Student: What are we starting from?

The target is ALG13, a UDP-N-acetylglucosamine transferase subunit: MRCFVTVGSTEFDALIRVVVERKFLESLKEIGITDLLIQMGKGKIELEKGNHYGININYYRYKDDILQDIAEADLVIGHAGAGTCLEVLRYKKPLVVVVNEELMNNHQWELADRLQELGHIFCTRPNDLAEVIKSPEIFKRRPFAGPDYSNLANIILRHIGIDI

The starting design is a 77-residue minibinder: MTREERERRARIKRALPILEALHPHLVDIYDNPDRVEPPLSEQEKTMLLMLIGITRERIEDGRDGLEELEEIEAAES

Predicted structure:
Amino acid sequence: MRCFVTVGSTEFDALIRVVVERKFLESLKEIGITDLLIQMGKGKIELEKGNHYGININYYRYKDDILQDIAEADLVIGHAGAGTCLEVLRYKKPLVVVVNEELMNNHQWELADRLQELGHIFCTRPNDLAEVIKSPEIFKRRPFAGPDYSNLANIILRHIGIDI
Amino acid sequence: MTREERERRARIKRALPILEALHPHLVDIYDNPDRVEPPLSEQEKTMLLMLIGITRERIEDGRDGLEELEEIEAAES
């Protein structure tokens, strides 16, 4: 199984540091993950590729097509970016969102809270991540996609002054 | 600037004003649910939050991209 960690294009070294620590890598091994791919964005931590504690680690900063990395993952651990959340949920992948308490705005907090409350994701802090991923509940998410957003689209169009 | 950089600038210049005009409407709808008819479902509210986040992210990326391209053009003069 493969885990994909992504911070998008942001700097989130608090997460990157945790995901390369022995405690976390041993937790990945316990749940049957063998491969860890890290998109580190603008992070400044120096990473080493190769096998660490039974996990094959690879990383990159930027890639034109991260959608394949999402599609190939069995678990995604992501920052609270709305685009990242939507793409992972659209691919029906288990998602653990790790909050950056220093940088998240009110709507990002509210989105993460709502997605967790509705059963779509798990939301945690970096220091709790190794324990959270050991819960079998991270693989028992509710599907996100709704069948019809036409009412929302009409409300938006009406609000901007386009009569339908 | 390269052809690719000029094309990127043109795409950003077309998209950014649209996103900047749209984003406050999305926020206003979300923040004023009593003015919305029919009321949004929980799933619709969640999608609206995603749209708010995505448009914000694209605006920030577009502004950063224009700043980078301006620096490149200035360095060529």

How does it sit?

Tutor: It binds through two helices and the loop between them. On helix 1, the binder's His25, Asp28 and Ile29 gather around the target's His159. On helix 2, Met47, Leu49 and Met50 cover a nonpolar patch that includes the target's Leu86, Leu111 and Phe144, while Glu57 hydrogen-bonds to the backbone of the target's Ala82 and Gly83. All structures and binding outcomes here are computed by a model, not measured.

Student: The first trial mutates the binder with E44V. What happens?

Tutor: Predicted binding is about the same. In helix 2, Glu44 packs against the target's Tyr149 and hydrogen-bonds to Asn151, whereas valine only grazes the surface. That bond seems dispensable, and the starting design remains the template, the best design so far.

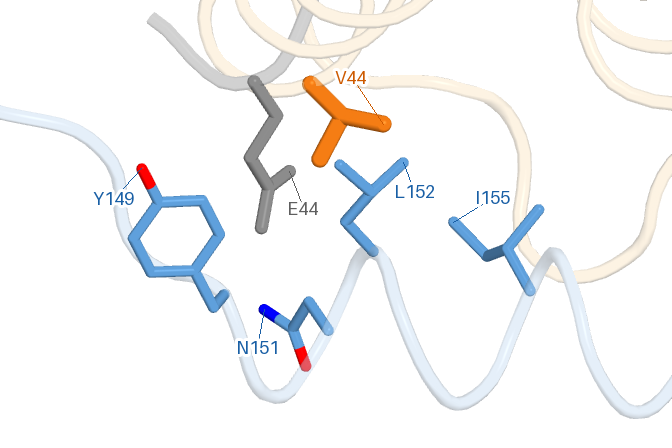
E44V near the target's Tyr149 and Asn151, with the old side chain gray, the new one orange and target residues blue. Here and below, any dashes link polar atoms that lie close in one sampled model; the text follows the consensus of the predictions, so the two can differ.

Student: What about Y30H+I52V?

Tutor: The modelled interface improves, and this becomes the template. His30 keeps tyrosine's hydrogen bond to the target's Glu110, and Val52 rests on the target's His107 as isoleucine does. The binder's Arg56 also gains a bond to His107. Smaller side chains may give it room, but neither mutation can be credited alone.

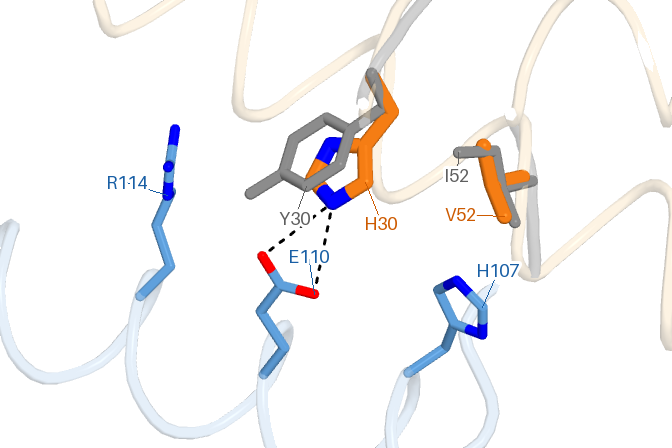
Y30H+I52V beside the target's His107, Glu110 and Arg114.

Student: And M50F?

Tutor: It is predicted to strengthen binding, so it joins the template. Phenylalanine keeps methionine's contacts with the target's Leu86, Leu111, Leu115 and Phe144, and adds Ala82 and Cys85. The broad, rigid ring probably fills this hydrophobic pocket more completely.

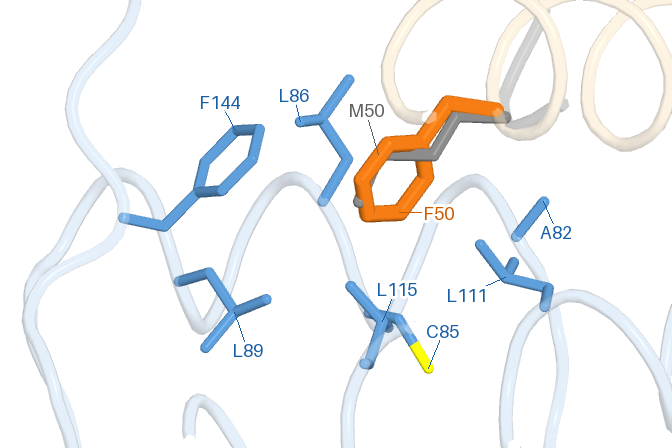
M50F among the target's Ala82, Cys85, Leu86, Leu111, Leu115 and Phe144.

Student: What does E37Y do in the loop?

Tutor: Predicted binding is essentially unchanged, and the template stays. Either residue bonds to the target's Arg158 through a backbone hydrogen bond, so the side chain appears to matter little.

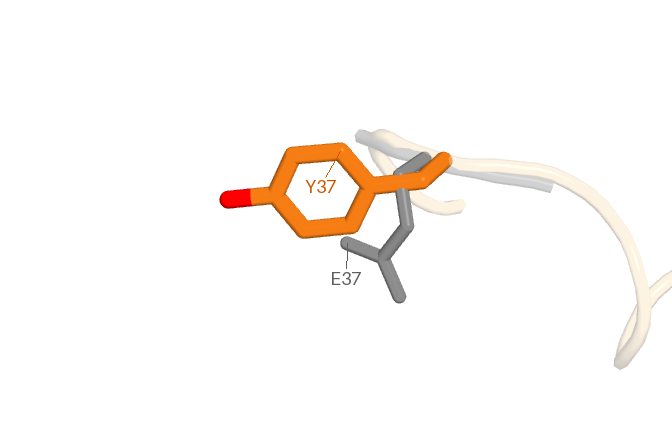
E37Y, with no target residue close enough to be drawn.

Student: How does R9M+H30Y+T55V+R56E fare?

Tutor: It is level with the template by the score and is not kept. Positions 9 and 55 have no steady target contact before or after. Tyr30 retains the bond to the target's Glu110, and Glu56 bonds to the target's His107, which arginine only brushes in this template. The added contact brings no net gain.

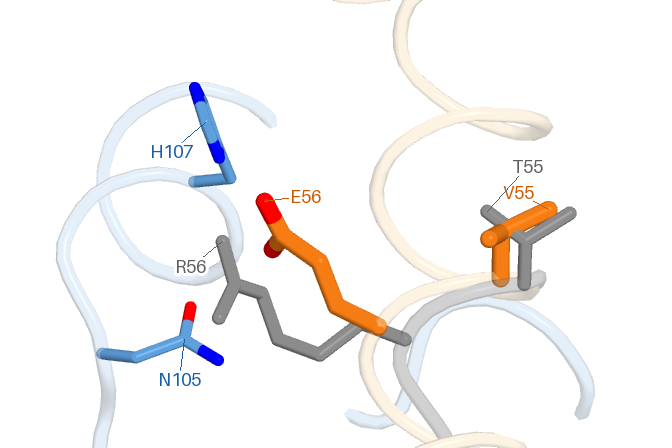
R56E and T55V near the target's Asn105 and His107.

Student: What about R56K+E57M?

Tutor: The pair is expected to hurt and is dropped. Lys56, like arginine, hardly meets the target. Met57 loses glutamate's packing and its bonds to the backbone of the target's Ala82 and Gly83. That is the likelier cause, since a carboxylate accepts hydrogen bonds from backbone amides far better than methionine can.

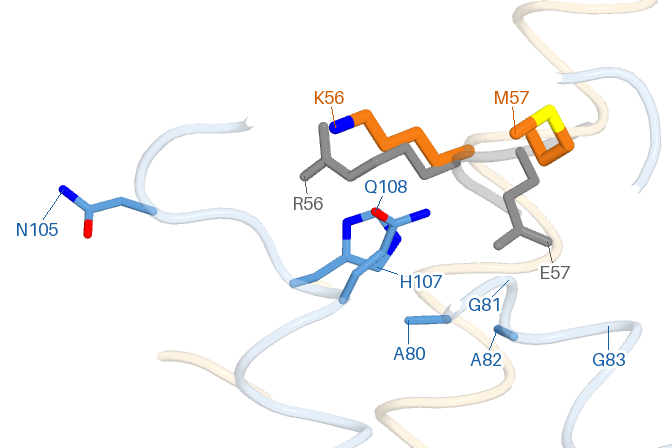
E57M and R56K near the target's Gly81, Ala82, Gly83 and His107.

Student: And L22Y+H30K+M47V+E57A?

Tutor: Predicted binding is much weaker, so the template stands. Tyr22 reaches the target's Ile160, and Lys30 forms a salt bridge with Glu110. However, the shorter Val47 trades the target's Phe144 for Pro147, and Ala57 gives up the backbone bonds. These losses plausibly outweigh the gains.

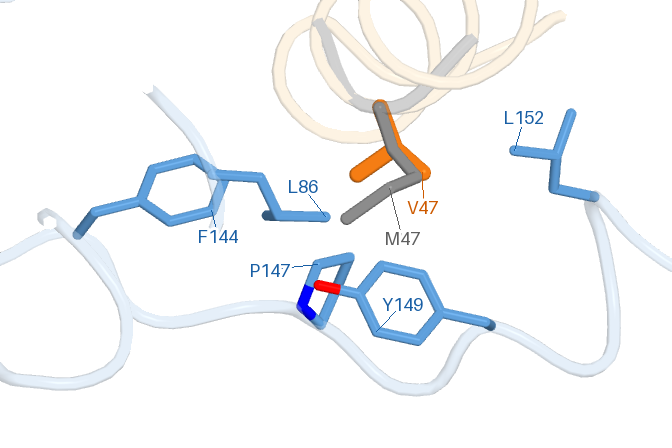
M47V beside the target's Phe144, Pro147, Tyr149 and Leu152.

Student: What comes of E37Y+T46I?

Tutor: The modelled interface holds steady, and neither is kept. Tyr37 preserves the backbone bond. Ile46 loses threonine's hydrogen bond to the target's Arg114 but packs against Leu118 as well as Phe144, perhaps an even exchange of polar for nonpolar contact.

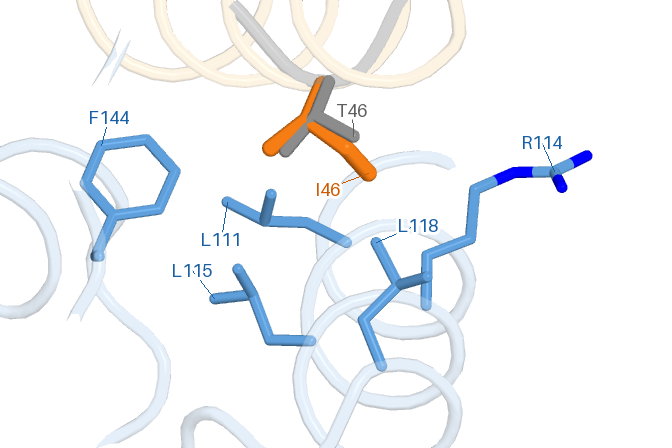
T46I near the target's Arg114, Leu118 and Phe144.

Student: How about L22K+V36L+L48F+L49V?

Tutor: The modelled interface deteriorates sharply, and the set is discarded. Lys22 has no steady contact, Leu36 shifts from the target's Ile155 to His159, and Phe48 packs against Leu152 and Ile156. Val49 gains the target's His107 but loses Arg114. The binder's His25 also lets go of His159, so the added bulk may displace helix 1, though no mutation is isolated.

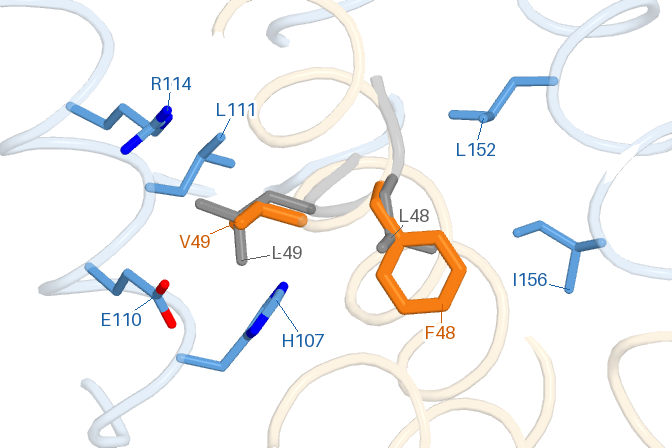
L49V and L48F near the target's His107, Leu111, Arg114, Leu152 and Ile156.

Student: What does R56H do alone?

Tutor: It leaves predicted binding about where it is and is not adopted. Histidine turns arginine's glancing contact into a hydrogen bond with the target's Asn105. Such a bond at the rim may merely replace one with water.

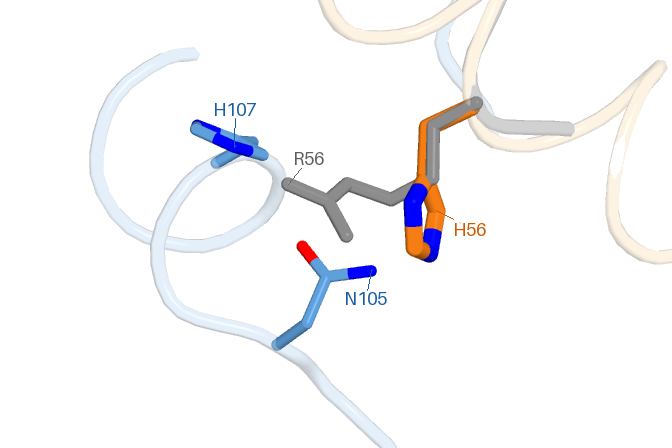
R56H beside the target's Asn105 and His107.

Student: And E37R+Q43E?

Tutor: It ties by the score, so the template is unchanged. Arg37 loses the backbone bond to the target's Arg158. Glu43 still touches the target's Pro147 but lacks glutamine's bonds to Tyr149 and the Ala145 backbone. None of these bonds seems essential.

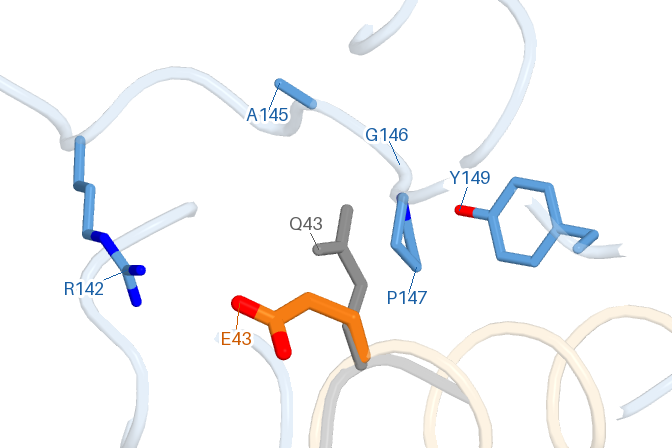
Q43E near the target's Ala145, Pro147 and Tyr149.

Student: What happens with E37Y+Q43E+L48V+R56H?

Tutor: Predicted binding is stronger, and all four enter the template. Tyr37 skims the target's Ile155 and Arg158, Glu43 lies against Gly146 and Pro147, and His56 bonds to Asn105. Val48, like leucine, only grazes the target's Leu152, while the binder's Met47 gains Pro147. L48V is the only mutation not seen in an earlier neutral trial, but it is never tested alone, and the contacts do not clearly explain the gain.

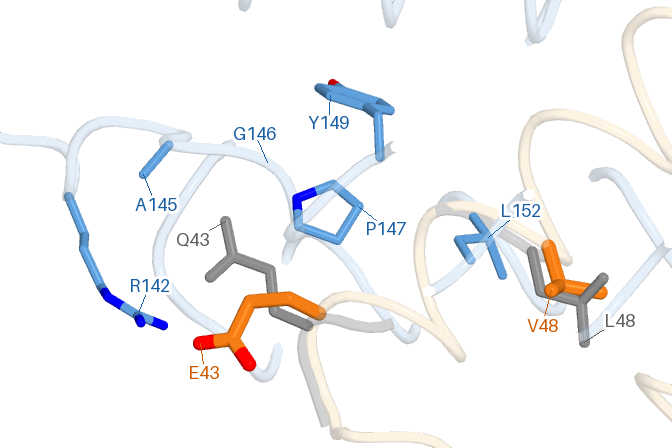
Q43E and L48V near the target's Gly146, Pro147 and Leu152.

Student: What about D28Y+V36K+E43G+L49P?

Tutor: It is far inferior by the score and is dropped. The model cannot place this binder reliably, so its contacts are unknown. In the template, Asp28 bonds to the target's His159 and Leu49 packs against Glu110, Leu111 and Arg114. Proline and glycine both tend to destabilize helices, so helix 2 may be disrupted.

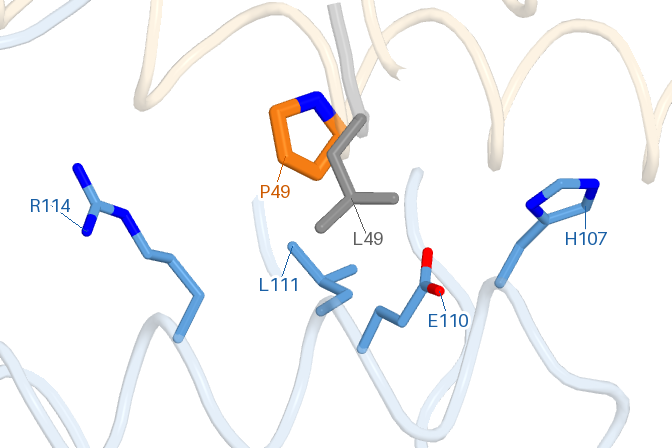
L49P with the target's His107, Glu110, Leu111 and Arg114.

Student: And D28E+E43F+F50L+E57S?

Tutor: These are predicted to weaken binding and are not kept. Phe43 spreads across the target's Phe144, Ala145, Gly146 and Tyr149, but Glu28 loses the bond to His159. Leu50 no longer reaches the target's Cys85 or Leu115, and Ser57 seems too short for the backbone bonds. Any of these losses could contribute.

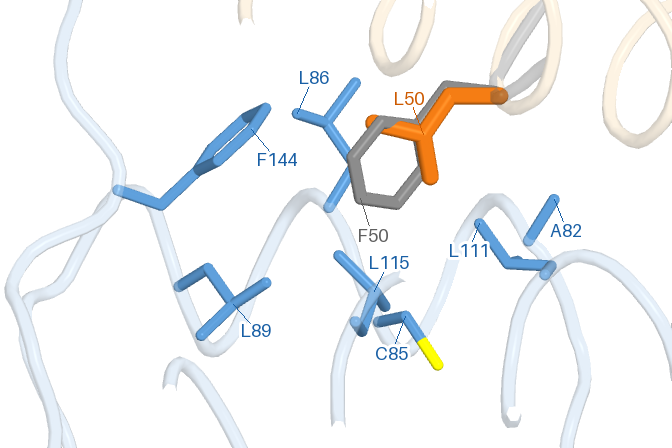
F50L among the target's Ala82, Cys85, Leu86, Leu111, Leu115 and Phe144.

Student: What does I18L do?

Tutor: Predicted binding hardly moves, and the template stays. Neither side chain at this helix 1 position makes steady contact with the target.

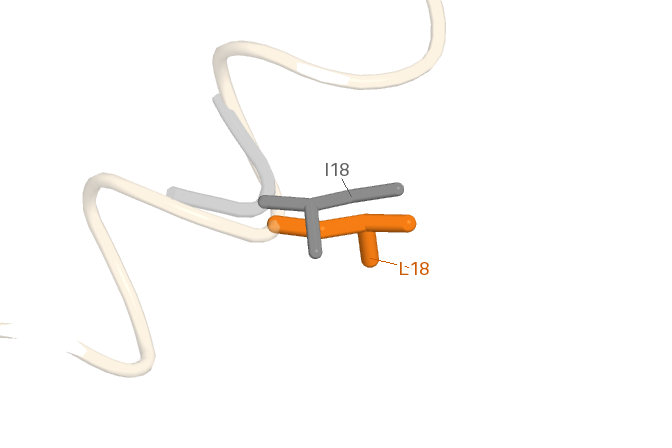
I18L, with no target residue near enough to be drawn.

Student: How does L26Y+E43R+L49A+E57T fare?

Tutor: It is expected to hurt badly and is set aside. Tyr26 keeps leucine's contact with the target's Ile156, and Arg43 gains a salt bridge with Asp148. But Ala49 only brushes the target's Leu111, and Thr57 makes no steady contact. Losing both leucine's packing and glutamate's bonds probably costs more than the bridge returns.

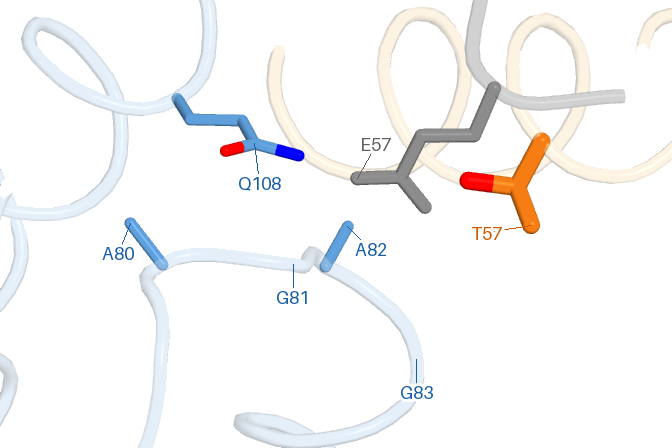
E57T near the target's Gly81, Ala82 and Gly83.

Student: What about V27N+I29L+E44S+F50M?

Tutor: The modelled interface deteriorates, so the template holds. Asn27 loses a faint contact with the target's His107, Leu29 leaves Ile156, and Ser44 gives up the Asn151 bond. Met50 surrenders the target's Ala82 and Cys85, reversing the earlier gain, which makes it a likely contributor.

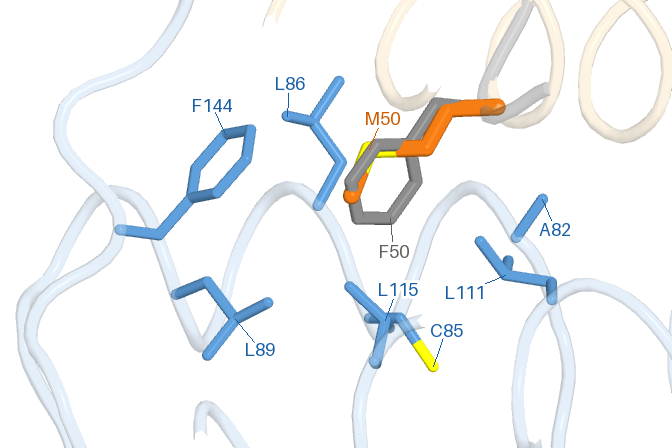
F50M among the target's Ala82, Cys85, Leu86, Leu111 and Phe144.

Student: And Y37M+P38V+M47L+F50I?

Tutor: Predicted binding is far weaker, and these are dropped. Met37 and Val38 loosen the loop's contact with the target's Ile155. Leu47 loses the target's Phe144 and Tyr149, and Ile50 keeps only Leu86 and Leu111. Together, these branched side chains probably leave the hydrophobic patch underfilled.

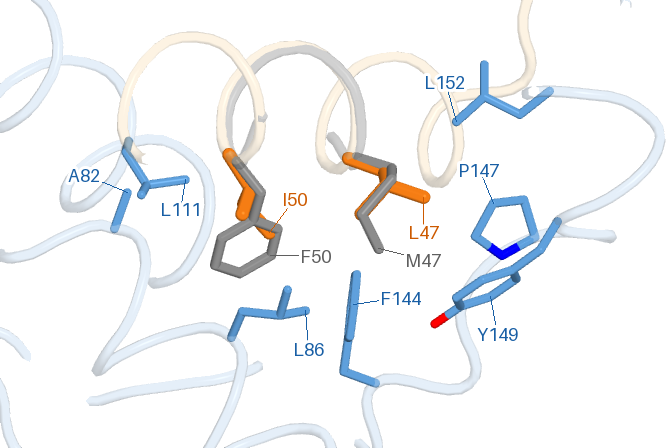
F50I and M47L near the target's Leu86, Leu111, Phe144, Tyr149 and Leu152.

Student: Which design is best overall?

Tutor: The one carrying Y30H+E37Y+Q43E+L48V+M50F+I52V+R56H. Its predicted binding is far stronger than the starting design's, and its interface is modelled with confidence.

Its sequence is: MTREERERRARIKRALPILEALHPHLVDIHDNPDRVYPPLSEEEKTMVLFLVGITHERIEDGRDGLEELEEIEAAES

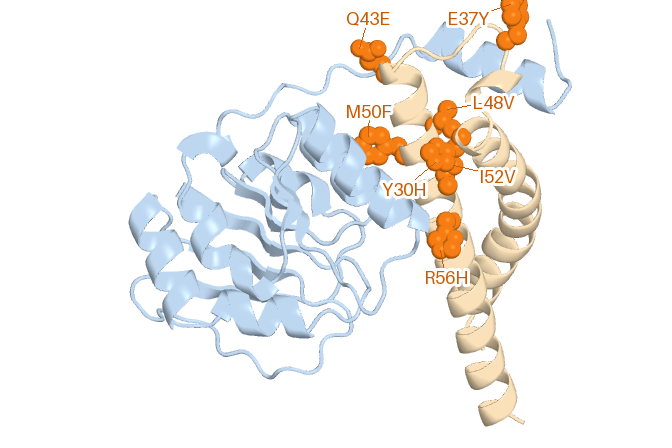
The whole final complex, with the target pale blue, the binder pale orange and side chains that differ from the start as orange spheres.

Student: So what does this target want from a binder?

Tutor: The predictions favor a well-filled hydrophobic center with a polar anchor beside it. The clearest preference is phenylalanine at binder position 50, in the pocket formed by the target's Ala82, Cys85, Leu86, Leu111, Leu115 and Phe144. They also favor a long Met47 reaching the target's Phe144 and Tyr149, Leu49 against Leu111 and Arg114, and Glu57 bonding to the Ala82 and Gly83 backbone. Every design replacing one of those three is predicted to bind more weakly, though always with other mutations present. Helix 1 seems best left with His25, Asp28 and Ile29 around the target's His159.

Binder positions 37, 43, 44 and 56 appear more tolerant, and extra polar contacts at the rim bring little predicted benefit alone. The predictions argue against shrinking the central side chains, removing the carboxylate at position 57, or putting helix-breaking residues into helix 2.